Researcher: How does a minibinder cover a nonpolar patch made largely of loops while accommodating the lysines and arginine around it? That is the problem at this site on a DUF2000 domain-containing protein from Deinococcus.

Target sequence: MDVKCVMVLADDLPVGLAVNAAGVLAVTLGHKVPSLLPANAVDASGTAHAGLINVPLPILVAERSALKTLHERALELEQVTLVGFSDVAQHARTYDAYVAALASTPAETLIYLGLALYGPKKALNKLVGNLPLYGRVPGG

Starting binder: QIHISSEEKDDLLFQLLQQGNLDLAQRFMNRVSWYDDDDIEDEAEAEERDEVIREARAYLRAVRESQ

In silico complex, binder last:
Amino acid sequence: MDVKCVMVLADDLPVGLAVNAAGVLAVTLGHKVPSLLPANAVDASGTAHAGLINVPLPILVAERSALKTLHERALELEQVTLVGFSDVAQHARTYDAYVAALASTPAETLIYLGLALYGPKKALNKLVGNLPLYGRVPGG
Amino acid sequence: QIHISSEEKDDLLFQLLQQGNLDLAQRFMNRVSWYDDDDIEDEAEAEERDEVIREARAYLRAVRESQ
């Protein structure tokens, strides 16, 4: 089965927030899908380096409303691994504060700033297949 | 129709993203790496796919030669 890996970020994030969101999403995705991480490597001096993702990870952009819909659709697909990064997660100063805030927030009111997805190519393409890459200049 | 393995599709997309050629990466993703060859419906789609493959290979060859 042909599997793919992708992120989608909100199109209105300042670059620092976008970079942080991608980092947070990548950490959890790598934990949930350990096969994305190849073995450690050794350089010519004998220094060990941690394995890095060795498959493409395109980062796309979407409006927040499209991210919300995308999250709902992805939750319904058992074959798709989904990681969400919400505004509640971004605003929390500690993990305990995040957990408490999340527990008091109905799912329908969550705002997603980013998603990471892993799964069959056909399933992912139906979810995100026409979204533009982050940083792409149209026409140009 | 140009022959290209799933491994080469991944390798080329990986490199296009690394190089920051996002226009070509987008076209390659849409027409080649995230597209099933079995879903090609006509000669125009097949030629568009082949053109994107040729462009990706040529671009990345030029990058390697300039280094």

Modeller: All structures and binding outcomes here are computed, and none is measured.

Researcher: What does F14Y/L22Y do, in the binder's first and second helices?

Modeller: It ranks lower than the start. Binder F14 rests against target N54, V55 and P56, and binder L22 against target G135 and R136. The mutant has no reliable pose. The added hydroxyls or bulk may fit poorly, but neither edit can be singled out.

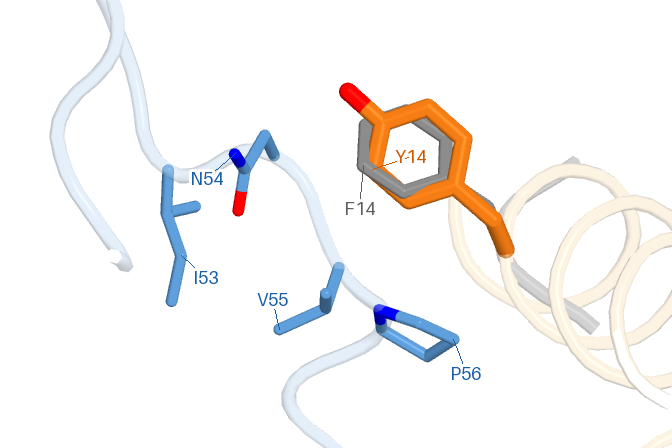
F14Y is shown near target I53, N54, V55 and P56, with the old side chain gray, the new one orange and target residues blue. These views use one predicted model apiece and draw its polar contacts as dashes; the discussion ignores those that don't recur across predictions.

Researcher: And D23Y, in the second helix?

Modeller: This comes out behind in the prediction. Binder D23 forms a salt bridge with target R136, which neutral tyrosine cannot replace. That is the likely cost, though the mutant's placement is uncertain.

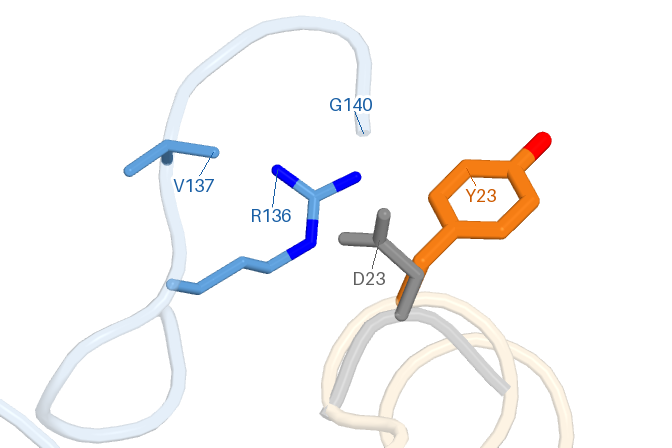
D23Y is shown with target R136, V137 and G140.

Researcher: What about L17R, in the first helix?

Modeller: It ranks far lower. The leucine lies against target P58 and L133, both nonpolar. No dependable pose emerges with arginine, whose long, charged side chain probably suits that patch badly.

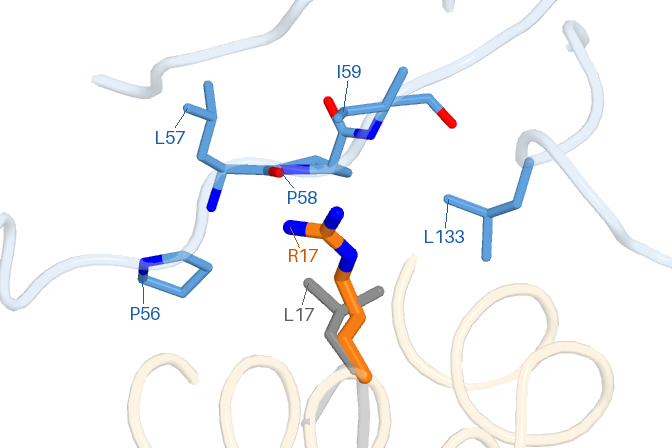
L17R is overlaid on the earlier design's pose, near target P56, P58 and L133.

Researcher: How does K9A/Y35K fare?

Modeller: It comes out far ahead in the prediction and becomes the best design so far. Binder position 9, in the first helix, has no steady target contact either way. Loop position 35 keeps its backbone hydrogen bond to target K121, which needs no particular side chain. Elsewhere, binder S6 gains a hydrogen bond to target D2. These contacts hardly explain so large a gain, or which edit supplies it.

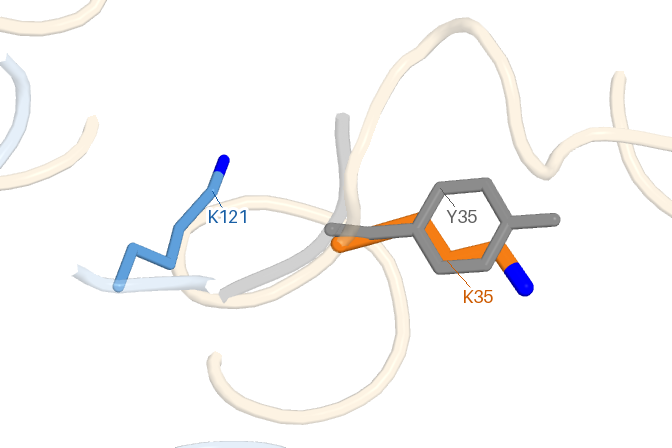
Y35K is shown beside target K121.

Researcher: With those carried forward, what does L13I/L17H do?

Modeller: The mutant ranks far lower. Binder L13 covers target P56, while binder L17 meets P58 and L133; neither replacement can be placed reliably. Isoleucine branches nearer the backbone and histidine is more polar, so either could disturb this nonpolar helix face.

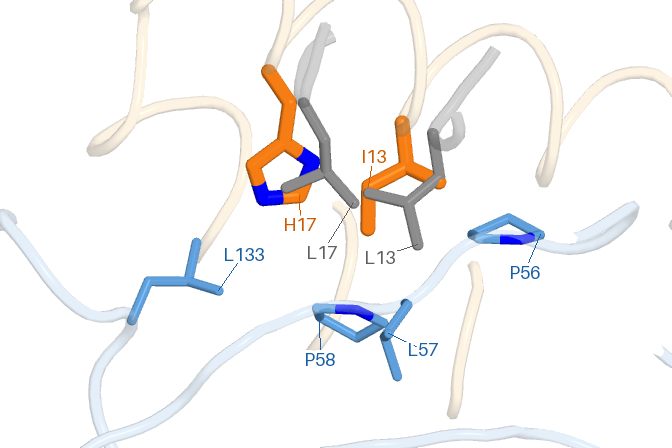
L13I and L17H appear with target P56, L57, P58 and L133.

Researcher: And Q18N/A44E?

Modeller: It ranks higher, making it the best design so far. These positions, in the first and third helices, make no lasting target contact before or after. Binder L17 now also reaches target P56, so the benefit may be indirect, but its source is unclear.

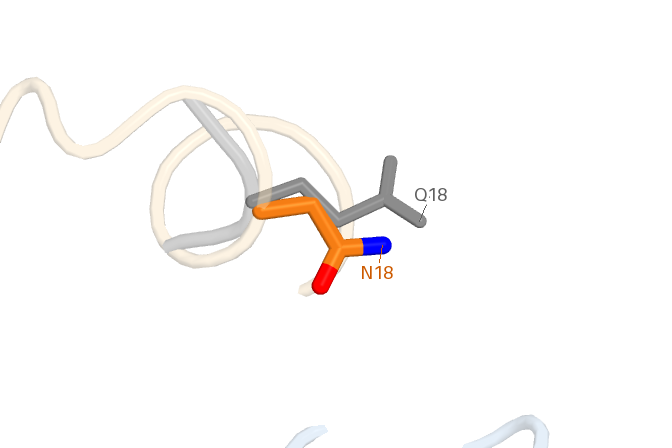
Q18N is shown with no target residue close enough to draw.

Researcher: Keeping that pair, what happens with F14Q/A25G?

Modeller: The prediction puts it behind. Glutamine retains the phenylalanine's contact with target P56 but gives up N54 and V55. Binder position 25 only grazes target L133 as either residue. Binder L17 loses target P56, while binder D36 gains packing against target K122. Reduced loop coverage could be responsible, as could glycine loosening the second helix.

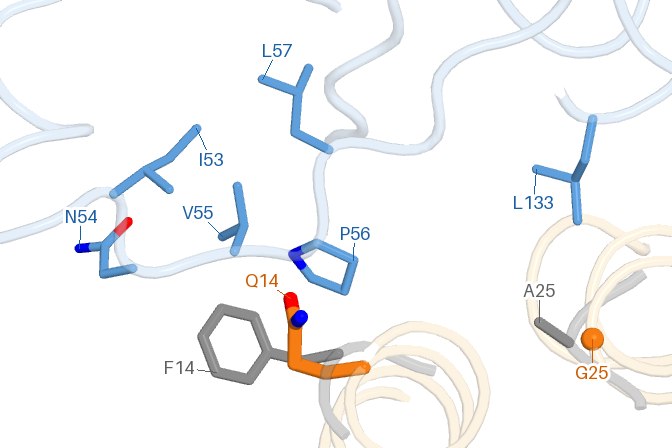
F14Q and A25G appear with target N54, V55, P56 and L133.

Researcher: What about S33W, in the second helix?

Modeller: This mutant ranks higher and becomes the best design so far. Serine offers a backbone hydrogen bond to target K4, whereas tryptophan lies across K4, V6, P56 and P58. Its broad ring probably buries nonpolar surface that serine cannot reach.

Its neighbours adjust too. Binder M29 trades target L60 for L133, binder W34 trades target K4 for K121 and G129, and binder Q26 loses its hydrogen bond to the backbone of target L131.

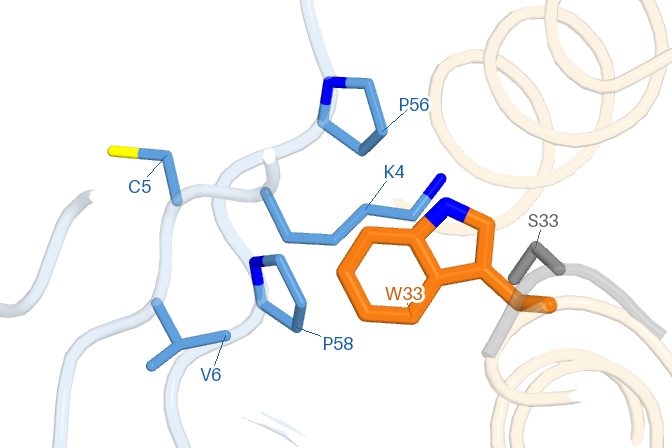
S33W is shown with target K4, C5, V6, P56 and P58.

Researcher: With W33 in place, what does the loop edit D36E do?

Modeller: The ranking is about level, so D36 stays. Aspartate forms salt bridges with target K121 and K122 but sits near the like charge of target D2. The longer glutamate avoids D2 and touches both lysines, yet bridges only to K121. Those changes may cancel.

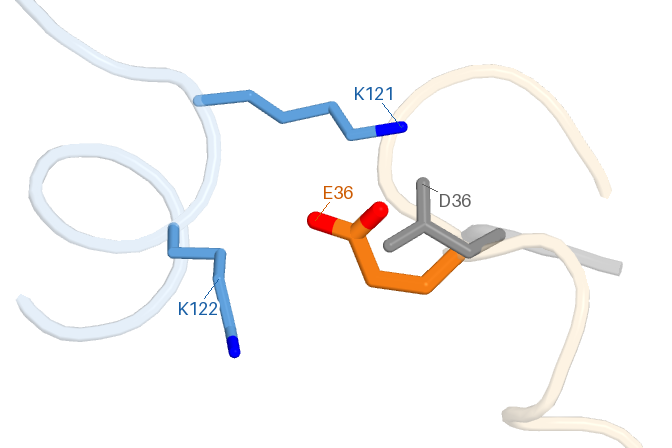
D36E is shown beside target K121 and K122.

Researcher: And F14K/L17Q?

Modeller: It comes out behind in the prediction. Binder F14 and L17 together cover target N54, V55, P56, P58 and L133. Lysine merely brushes P56, and glutamine skims P56 through I59 and L133. Binder W34 also loses target K121. Flexible polar side chains seem to be poor substitutes for that close nonpolar fit.

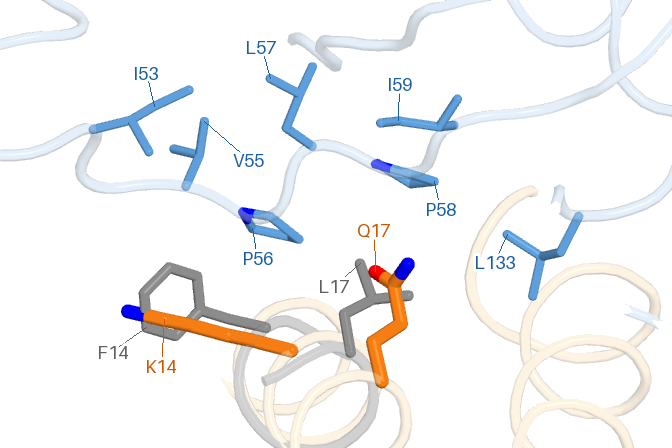
F14K and L17Q appear with target V55, P56, P58 and L133.

Researcher: What does H3N do?

Modeller: It leaves the ranking essentially unchanged and is not kept. In this loop near the binder's amino terminus, neither residue steadily engages the target.

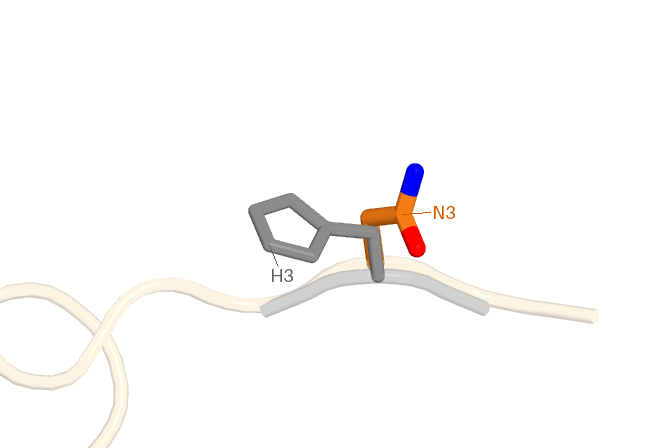
H3N is shown with no target residue within drawing distance.

Researcher: How about L13I/L17Y?

Modeller: That pair falls far behind in the prediction. Isoleucine still meets target P56, but tyrosine holds none of the leucine's contacts with P56, P58 and L133. Binder F14 also comes away from target N54, V55 and P56. Binder Q26 and W34 regain target L131 and K4 respectively, evidently without compensating. The larger ring may displace the first helix, though L13I could contribute.

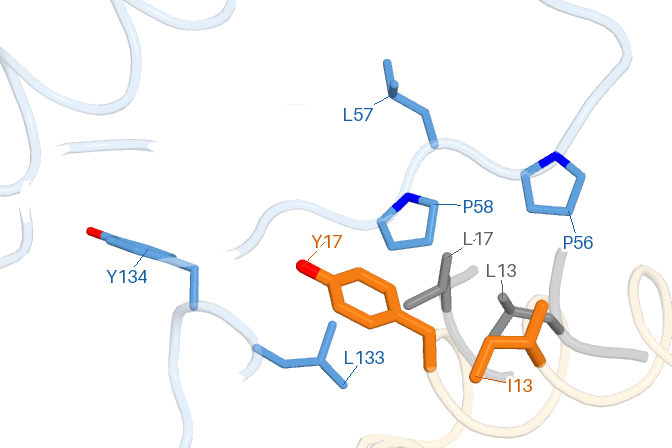
L13I and L17Y appear with target P56, P58, L133 and Y134.

Researcher: And F14W/A25L?

Modeller: It ranks far lower. Tryptophan keeps target V55 and P56 but loses N54, while leucine turns a glancing contact with target L133 into packing. Binder L13 gains target P58, but binder L17, W33 and W34 lose L133, P56 and K121 respectively. Extra bulk at either position may unseat the neighbours.

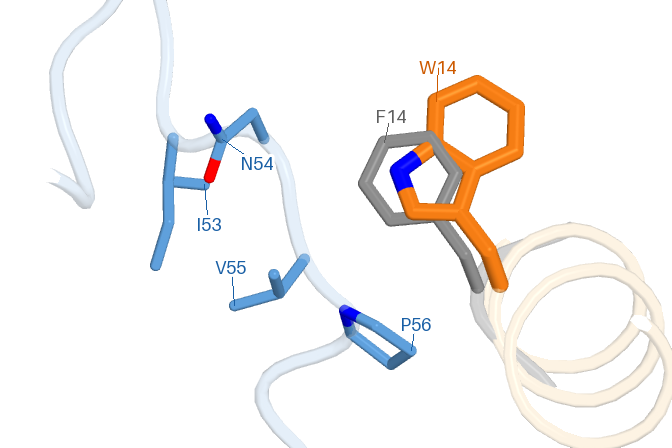
F14W is shown with target I53, N54, V55 and P56.

Researcher: What happens with D10Y, in the first helix?

Modeller: The prediction places it far behind. Binder D10 makes a salt bridge with target K4 and rests against P56. Tyrosine removes the charge and adds bulk, and no trustworthy pose results.

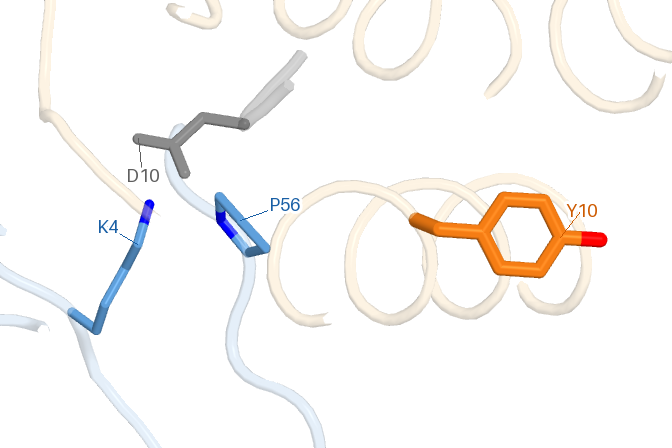
D10Y is overlaid on the earlier design's pose, beside target K4 and P56.

Researcher: What about L17M/L22K?

Modeller: This one ranks lower. Methionine retains target P56 and P58 but loses L133. Where binder L22 sits against target G135 and R136, lysine only brushes L133, Y134 and R136. Binder M29 regains target L60. Looser packing or a positive charge near R136 could explain the drop.

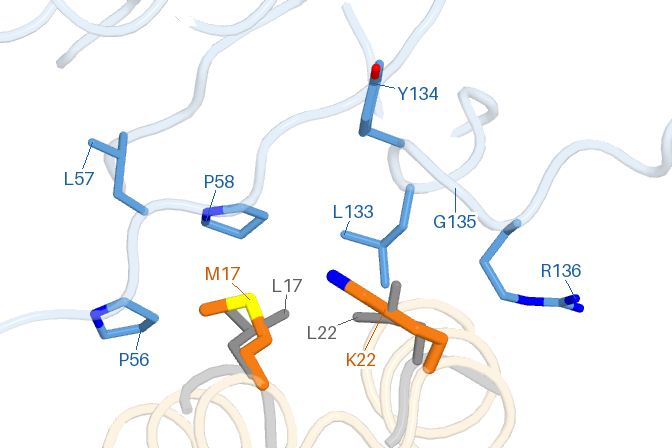
L17M and L22K appear with target P56, P58, L133, G135 and R136.

Researcher: And D10L?

Modeller: It ranks far lower. The aspartate's contacts with target K4 and P56 give way to an uncertain pose. Since both leucine and tyrosine fare badly, the lost charge pair is a likelier cause than ring bulk alone.

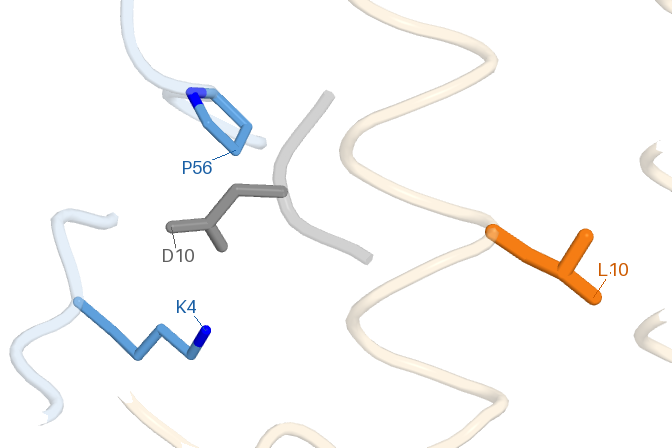
D10L is overlaid on the earlier design's pose, near target K4 and P56.

Researcher: Which design is best overall?

Modeller: The one carrying K9A/Q18N/S33W/Y35K/A44E, which ranks far higher than the start and has a confidently predicted interface.

Final binder: QIHISSEEADDLLFQLLNQGNLDLAQRFMNRVWWKDDDDIEDEEEAEERDEVIREARAYLRAVRESQ

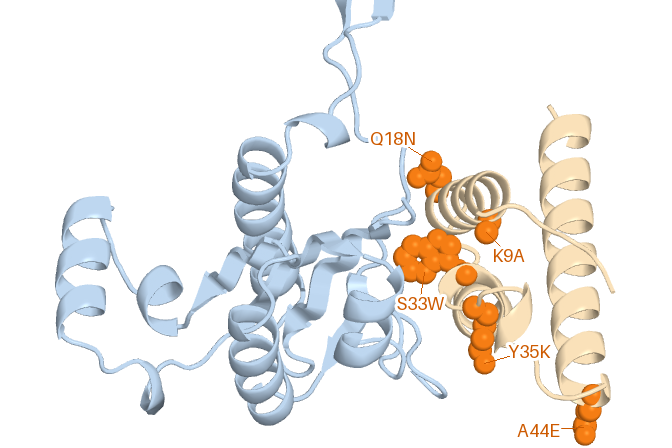
The final complex shows the target pale blue, the binder pale orange and side chains that differ from the start as orange spheres.

Researcher: What does this target want from a binder?

Modeller: The predictions favor a nonpolar core with acidic partners at its edges. On the binder, that means L13, F14 and L17 over the target loop around P56, L22 beside G135 and R136, and a broad ring at 33 spanning K4, V6 and both nearby prolines. Binder D10 and D23 pair with target K4 and R136, while either acid serves at 36, near K121. Binder S6, Q26 and the backbone at 35 add hydrogen bonds, and M29 and W34 add packing, though alternatives at 6, 26, 29 and 34 are untested.

The predictions disfavor removing the charge at 10 or 23, or placing arginine at 17. Other replacements at 13, 14, 17, 22 and 25 also rank lower, even conservative ones, but that evidence comes only from paired edits.